Variants of a nanobody against Leuconostoc phosphoglycerate kinase

The target is phosphoglycerate kinase from Leuconostoc, possibly a single domain of it.

Target sequence: MGLDMYLQTENKQTGKEVIIHSWRKANQIRDWFVRRFNLDPDDQLKIAITRDDLDALTSDIEKVLASHALALELLPTASGFFFGSTDYDGCYFEELRDTRNFLKKEFAYNSDIEHLYYTEWW

Starting nanobody, numbered sequentially rather than by an antibody scheme: EVQLVESGGGLVQPGRSLTLSCAASGFLVNKIEMGWYRQAPGKQRELVAAIRGQRTIYADSVKGRFTISRDNAKNSIYLQMNSLRPEDTALYYCAAHSGKLKRQYWGQGTQVTVSS

Backbone model:
Amino acid sequence: MGLDMYLQTENKQTGKEVIIHSWRKANQIRDWFVRRFNLDPDDQLKIAITRDDLDALTSDIEKVLASHALALELLPTASGFFFGSTDYDGCYFEELRDTRNFLKKEFAYNSDIEHLYYTEWW
Amino acid sequence: EVQLVESGGGLVQPGRSLTLSCAASGFLVNKIEMGWYRQAPGKQRELVAAIRGQRTIYADSVKGRFTISRDNAKNSIYLQMNSLRPEDTALYYCAAHSGKLKRQYWGQGTQVTVSS
């Protein structure tokens, strides 16, 4: 229970929606979208995104994984009752590694992706 | 000015029920995260329940017994506490959080005591 986050695709010919990745309480990932799209952090987010957006996220994640001192600057945590811990601890960095692995290994080779959306429920 | 005012606390016997209320002013309860925390003597303050939109969360220790709800017309939230146990004894706080304002707001608390 809490902040549930999704990367979704939609096939415009069939209307089929598929969740291709999910996060739970990855508040630093959510905050990255808030900052990139200049959104109100108190809103429920549903945003159309591009592969270029995800490439930018991958780049920031890789910089922080290469130098943990950059976490506060590039991928700060965001607080909220539904959002989980704001500590820069092992769980914080493991979430970044999981996200990078998806983006570089699974997402990069998935040819079915036509339209991308970030959505969340909290 | 933001204010959160709790009411409904008291002394009750185990197994009984109480409803806590929190009236908010200075913001709309349906626009931000609202919740209930509690603090027992000698313990840290802990989240009991929270509500945002149509989503709710509960501490494991209260699931199935406590229900958080919201009344937008009265700009208030509630905590229905059923099957109360002595370990539910605590000072209960209404809380609000705004990511936009980067602030957390607290009421003064209302005491709930569950004793034979």

Every structure and every verdict on binding here is computed, not measured.

1. The first variant gives the binder tyrosine in place of Ile57 in CDR2 and glutamate in place of Ala96 in CDR3. It underperforms the start in silico. The edits introduce an aromatic ring and a negative charge, but neither design has a reliable position on the target, so contacts cannot explain the difference. The start remains the running best.

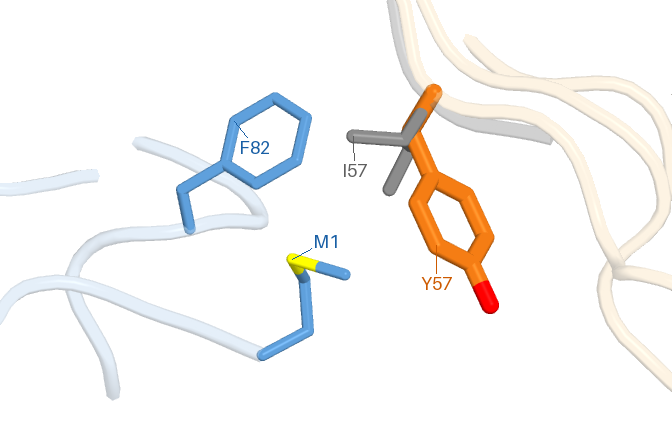
Tyrosine in place of Ile57 near target Met1 and Phe82, with the old binder laid onto the new pose, the old side chain gray, the new one orange and target residues blue. Each close-up shows one of several predicted models, with close polar atoms joined by dashes; the description keeps to bonds found in a majority of the models.

2. Tyrosine in place of His97 and arginine in place of Gly99, both in CDR3, are together expected to hurt. They make the loop bulkier and remove a flexible glycine. The binding mode is still uncertain, leaving the cause unknown, and neither edit is kept.

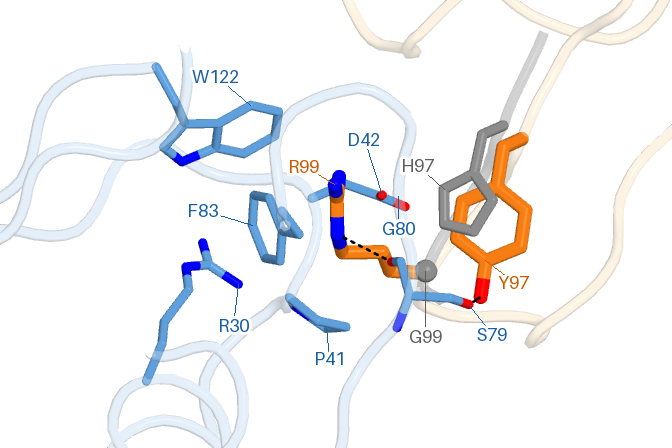
Arginine in place of Gly99 and tyrosine in place of His97, with target residues including Pro41, Asp42, Ser79 and Trp122.

3. This variant has arginine in place of Lys31 in CDR1, histidine in place of Arg52 in CDR2 and glutamine in place of Gly99 in CDR3. It is predicted to be highly beneficial and becomes the running best, with all three edits carried forward. A well-defined complex now appears, in which Arg31 forms salt bridges with target Asp40 and Asp43. His52 lies against target Gln44, Phe82 and Trp122, hydrogen bonding to Gln44 and to the backbone of Asp42 and Trp122. Gln99 rests on target Pro41, Asp42 and Phe83, bonds to the backbone of Ser79, and uses its own backbone to bond to Asp42. Histidine's compact polar ring plausibly suits a site that mixes aromatic and polar groups, though no edit is tested alone.

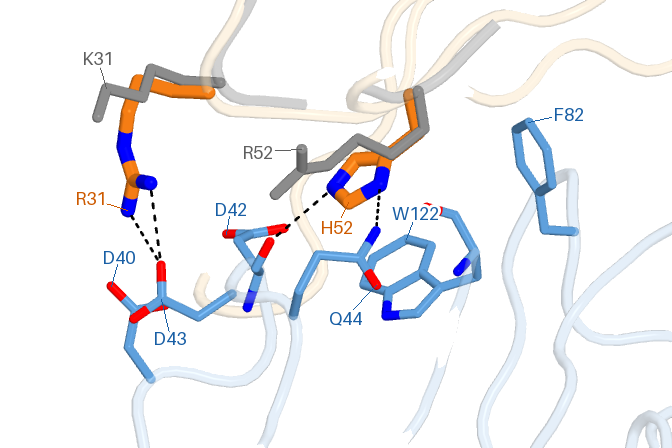
Histidine in place of Arg52 and arginine in place of Lys31, with target Asp40, Asp42, Asp43, Gln44, Phe82 and Trp122.

4. Aspartate in place of Met34 in CDR1, lysine in place of Ala50 in CDR2 and tyrosine in place of Gln99 are predicted to be severely damaging. In the running best, Ala50 sits against target Phe81 and Phe82, and Met34 grazes Phe81. The variant cannot be placed reliably. Charges beside these nonpolar rings are a likely liability, although replacing Gln99 may also contribute.

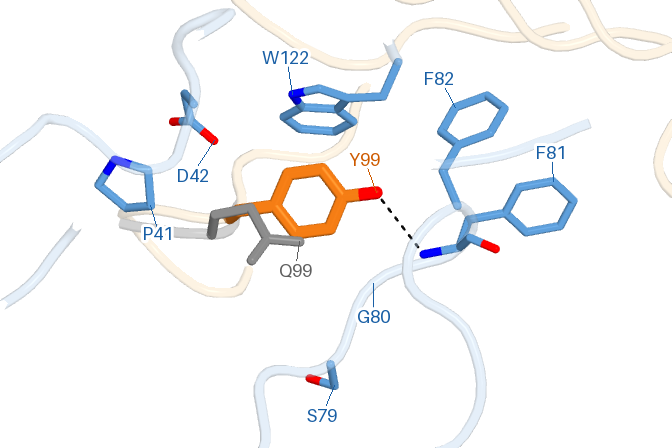
Tyrosine in place of Gln99, with target Pro41, Asp42, Ser79 to Phe82 and Trp122.

5. With phenylalanine in place of Ile51 and tyrosine in place of His52, the binder underperforms in silico by a wide margin. Ile51 only brushes target Phe82 in the running best, whereas His52 links the backbones of target Asp42 and Trp122. No clear binding mode survives the edits. Tyrosine is longer than histidine and lacks its ring nitrogens, so it may be unable to make the same link.

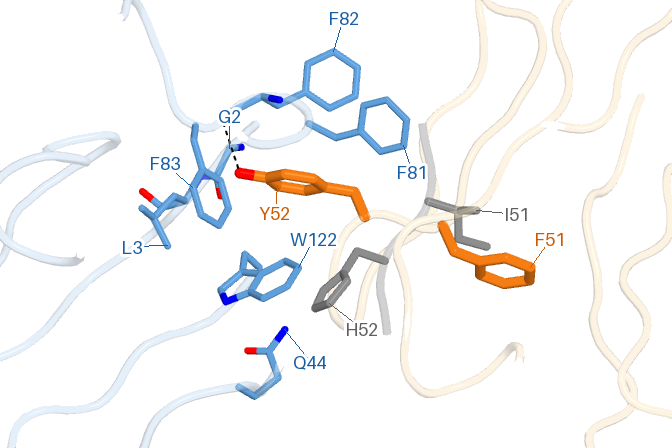
Tyrosine in place of His52 and phenylalanine in place of Ile51, with target residues including Gln44, Phe82 and Trp122.

6. Tryptophan in place of Ala50, tryptophan in place of Ala96 and methionine in place of His97 are predicted to be strongly deleterious. All three original residues meet target Phe81, Ala96 only faintly, and His97 also lies against target Gly80. The variant yields no trustworthy complex. Large indole rings may crowd the space that the alanines leave for the target's phenylalanines.

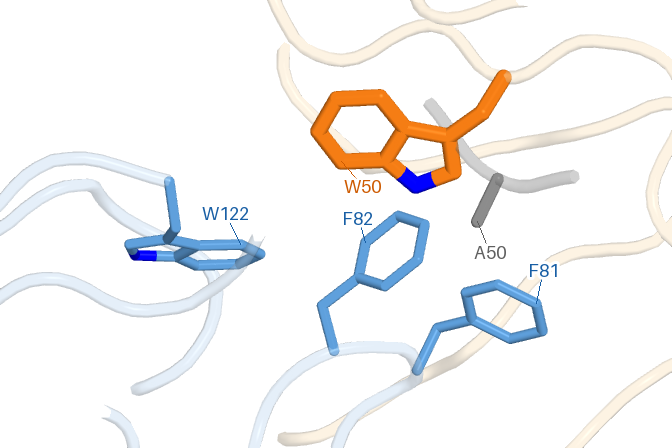
Tryptophan in place of Ala50, with target Phe81, Phe82 and Trp122.

7. Threonine in place of Ile32 in CDR1 and valine in place of Ile51 in CDR2 are expected to hurt. Ile32 leans on target Asp42, but the smaller, more polar threonine holds no lasting contact. Val51 skims target Phe82 just as isoleucine does. The lost packing at position 32 is therefore the likelier cause.

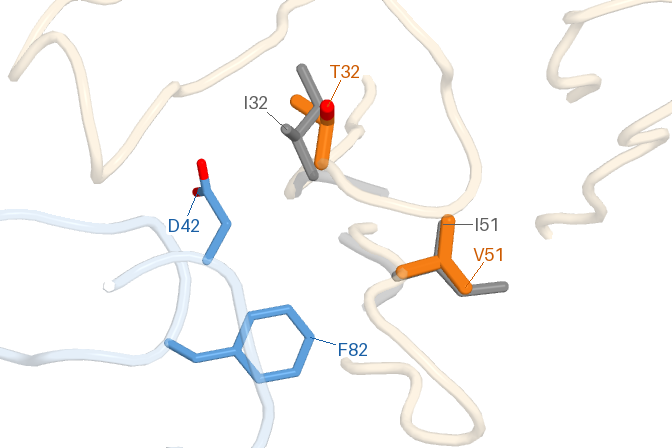
Valine in place of Ile51 and threonine in place of Ile32, with target Asp42 and Phe82.

8. The next variant combines lysine in place of Arg55 and serine in place of Thr56, both in CDR2, with tyrosine in place of Gln99. It is predicted to be very damaging. In the running best, Arg55 forms a salt bridge with target Asp4, hydrogen bonds to the backbone of Gly2 and Trp121, and lies along Phe82, Trp121 and Trp122. Binder Thr56 is peripheral. The variant's position is unresolved, so the effect of these conservative CDR2 edits cannot be separated from that of the ring at 99.

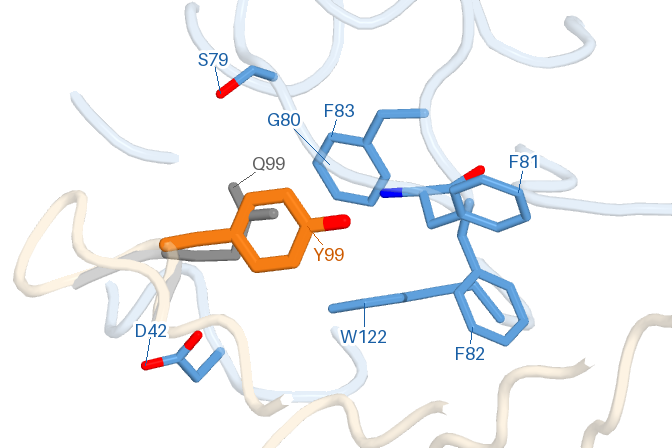
Tyrosine in place of Gln99, with target Asp42, Ser79 to Phe83 and Trp122.

9. A binder with arginine in place of Gln54 in CDR2, phenylalanine in place of His97 and arginine in place of Lys100 in CDR3 underperforms in silico. Arg100 keeps lysine's contacts with target Pro41 and Asp42 and adds a salt bridge to Asp40. Phe97 covers target Gly80 and Phe81, as histidine does, and also reaches Ser79. However, position 54 lets go of target Trp121, and binder Ala95 loses its packing with target Phe81. These losses may outweigh the gains.

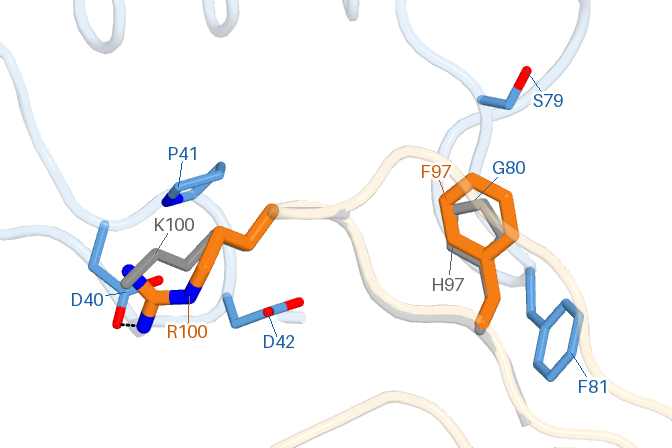
Phenylalanine in place of His97 and arginine in place of Lys100, with target Asp40 to Asp42 and Ser79 to Phe81.

10. Asparagine in place of Arg55 and tyrosine in place of Gln99 are expected to hurt greatly. The edits replace side chains that bond to target Asp4 and Ser79 respectively, and no dependable complex remains. Tyrosine at 99 also accompanies the steep declines of variants 4 and 8. This suggests, without isolating the edit, that a rigid ring fits poorly between the target loops bearing Asp42 and Ser79.

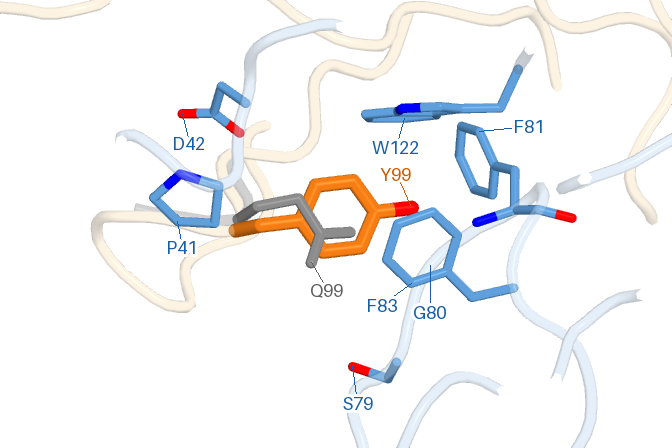
Tyrosine in place of Gln99, with target residues including Pro41, Asp42, Ser79 and Phe83.

11. Valine in place of Met34 in CDR1 and arginine in place of Ser98 in CDR3 are predicted to be neutral. Before and after, position 34 makes only glancing contact with target Phe81, as does position 98 with target Asp42, which probably explains the tolerance. Binder His97 gains contact with target Ser79 to no evident benefit. The running best is still variant 3.

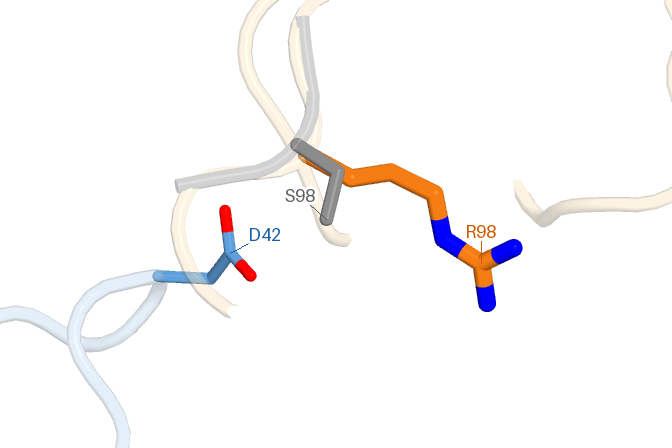
Arginine in place of Ser98, with target Asp42.

12. Aspartate in place of Gly35 in CDR1, with glutamate in place of Ala95 and histidine in place of Lys100 in CDR3, is predicted to be highly deleterious. In the running best, target Phe81 rests against binder Ala95 and just reaches Gly35, while binder Lys100 engages target Pro41 and Asp42. The variant finds no convincing placement. Carboxylates are costly to bury, and putting them where small residues receive an aromatic ring is a plausible cause.

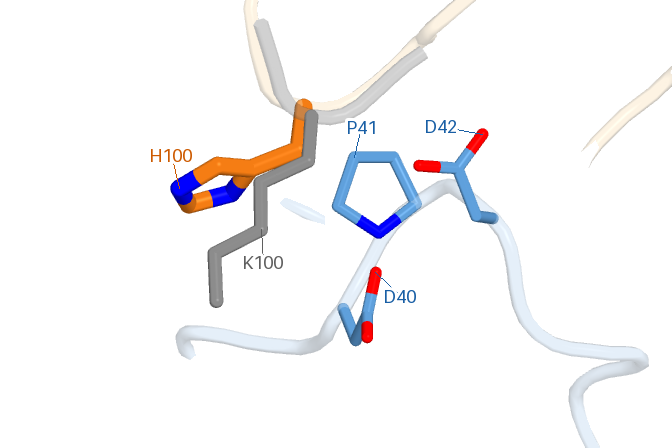
Histidine in place of Lys100, with target Asp40, Pro41 and Asp42.

13. This variant carries glutamate in place of Arg31, asparagine in place of Gln54 and threonine in place of His97. It underperforms sharply in silico. Position 31 loses its salt bridges to target Asp40 and Asp43 and merely brushes Asp42, and this acidic loop may repel the new negative charge. Asn54 no longer holds target Trp121, and Thr97 only skims target Gly80, Phe81 and their neighbors. Contact thins at every edited site, so the blame may be shared.

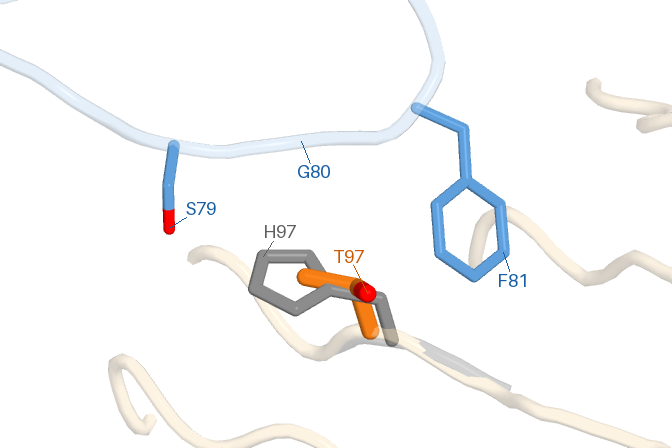
Threonine in place of His97, with target Ser79, Gly80 and Phe81.

14. Methionine in place of Glu33 in CDR1, with tyrosine in place of His97 and threonine in place of Gln104 in CDR3, is predicted to be severely damaging. Glu33 fits against target Gly80, Phe81, Phe82 and Trp122 and hydrogen bonds to the backbone of both phenylalanines. Methionine keeps only the packing with Phe82 and Trp122. Tyr97 bonds to the backbone of target Phe81, and position 104 stays marginal. Meanwhile, binder Tyr37 and Ala50 lose hold of target Phe81, and Ala50 of Phe82 too. Glutamate may thus help seat the whole aromatic loop.

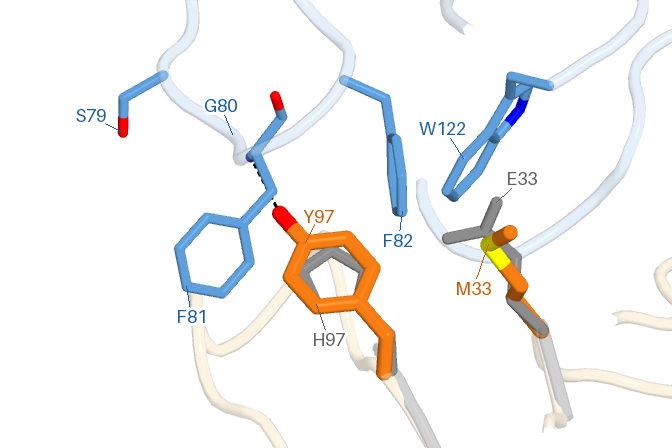
Methionine in place of Glu33 and tyrosine in place of His97, with target Ser79 to Phe82 and Trp122, the old binder laid onto the new pose.

15. Alanine in place of Gly35, phenylalanine in place of Ile51 and tyrosine in place of His52 are expected to hurt badly. This repeats variant 5 with an added methyl group near target Phe81, and again the binding mode is undefined. Removing His52, with its hydrogen bonds to the target backbone, remains a reasonable explanation, though bulk at 51 could also matter.

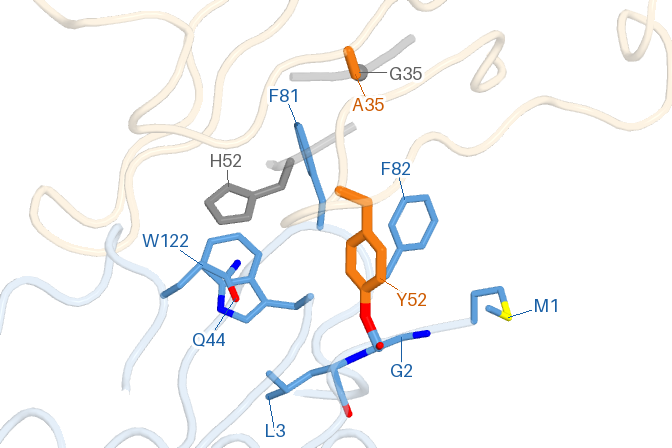
Tyrosine in place of His52 and alanine in place of Gly35, with target residues including Gln44, Phe81, Phe82 and Trp122.

16. Lysine in place of Arg31, leucine in place of Ile51 and asparagine in place of Arg55 are predicted to be advantageous, and all three pass into the new running best. Asn55 gives up arginine's bonds to target Asp4 and Gly2 but stays against Phe82, Trp121 and Trp122, hydrogen bonding to Trp121 and the backbone of Trp122. Leu51 remains peripheral. Lys31, the starting residue, loses the salt bridges and only grazes target Asp42, so those bridges appear dispensable. A short amide suited to the tryptophans may explain the gain, which also points toward Tyr99 as the problem in variant 10.

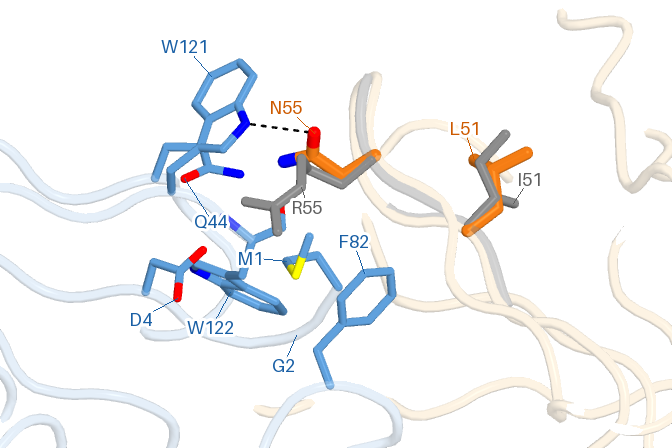
Asparagine in place of Arg55 and leucine in place of Ile51, with target residues including Asp4, Phe82, Trp121 and Trp122.

17. With asparagine in place of Gly53 in CDR2 and glycine in place of Gln99, the binder outperforms variant 16 in silico and becomes the running best. Asn53 lightly touches target Gln44 and Trp122, while binder His52 loses its packing with Gln44. Gly99, another return to the start, sheds glutamine's side-chain contacts but keeps its backbone hydrogen bond to target Asp42. Binder Ser98 gains a hydrogen bond to that same aspartate, and Lys100 gains a salt bridge to target Asp40. Glycine may let CDR3 settle more comfortably against the acidic loop, although Asn53 could contribute.

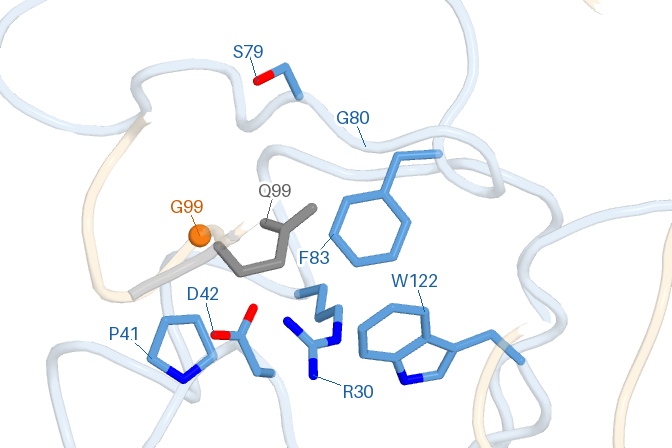
Glycine in place of Gln99, with target residues including Pro41, Asp42, Ser79 and Phe83.

18. Tyrosine in place of His52, isoleucine in place of His97 and phenylalanine in place of Lys100 are predicted to be strongly deleterious. In the running best, His52 bonds to the backbone of target Asp42 and Trp122, His97 bonds to target Ser79, and Lys100 pairs with target Asp40. The variant has no credible bound arrangement. Isoleucine and phenylalanine side chains cannot supply such polar contacts, which may compound a poor fit of tyrosine at 52.

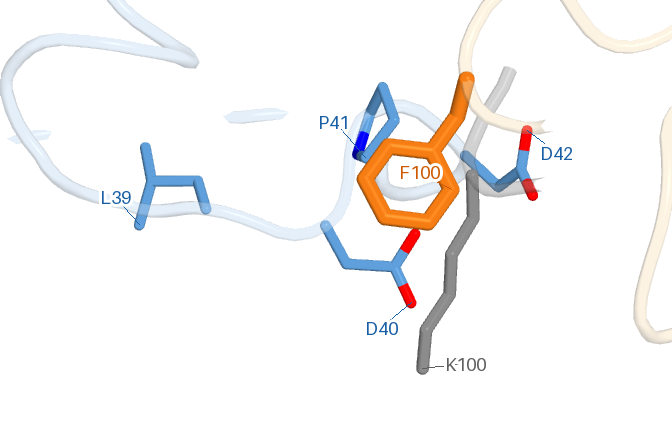
Phenylalanine in place of Lys100, with target Leu39 to Asp42, the variant laid onto the earlier design's pose.

The overall best is variant 17, which is predicted to bind far better than the start and has a confidently modelled interface. It differs from the start by Leu51, His52, Asn53 and Asn55, all in CDR2.

Final sequence: EVQLVESGGGLVQPGRSLTLSCAASGFLVNKIEMGWYRQAPGKQRELVAALHNQNTIYADSVKGRFTISRDNAKNSIYLQMNSLRPEDTALYYCAAHSGKLKRQYWGQGTQVTVSS

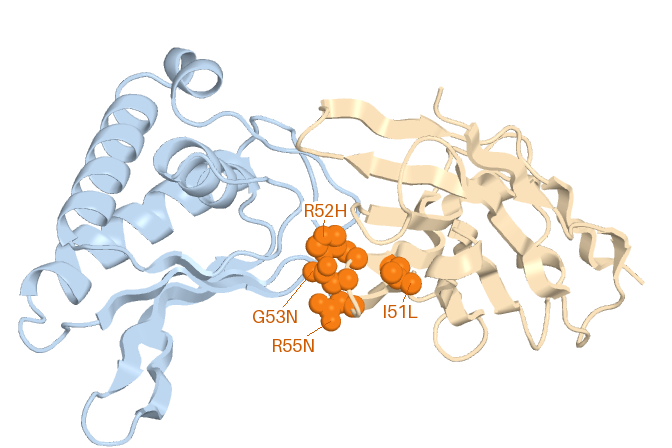
The whole final complex, with the target pale blue, the binder pale orange and the side chains that differ from the start as orange spheres.

The predictions favor a binder that makes room for the target's Phe81 and Phe82 and hydrogen bonds to the loop carrying them. On the binder, this means small nonpolar residues at 50 and 95, with framework Tyr37 and CDR3 Gln104 also against Phe81 and Ile57 against Phe82. Glu33 and His97 supply the hydrogen bonds. Near target Trp121 and Trp122, compact polar side chains are favored: histidine at 52, the only edit retained from variant 3, and asparagine at 55. Along target Asp40 to Asp42, the preferred binder offers Ile32 for packing, Ser98 and a flexible Gly99 for hydrogen bonds, and a positive charge at 100, although 98 also tolerates arginine in an earlier background.

The predictions disfavor charge or bulk around target Phe81, tyrosine at binder positions 52 or 99, an acidic residue at 31, and removal of Glu33 or His97. Because every variant combines edits, these preferences are inferences, firmest where several variants agree.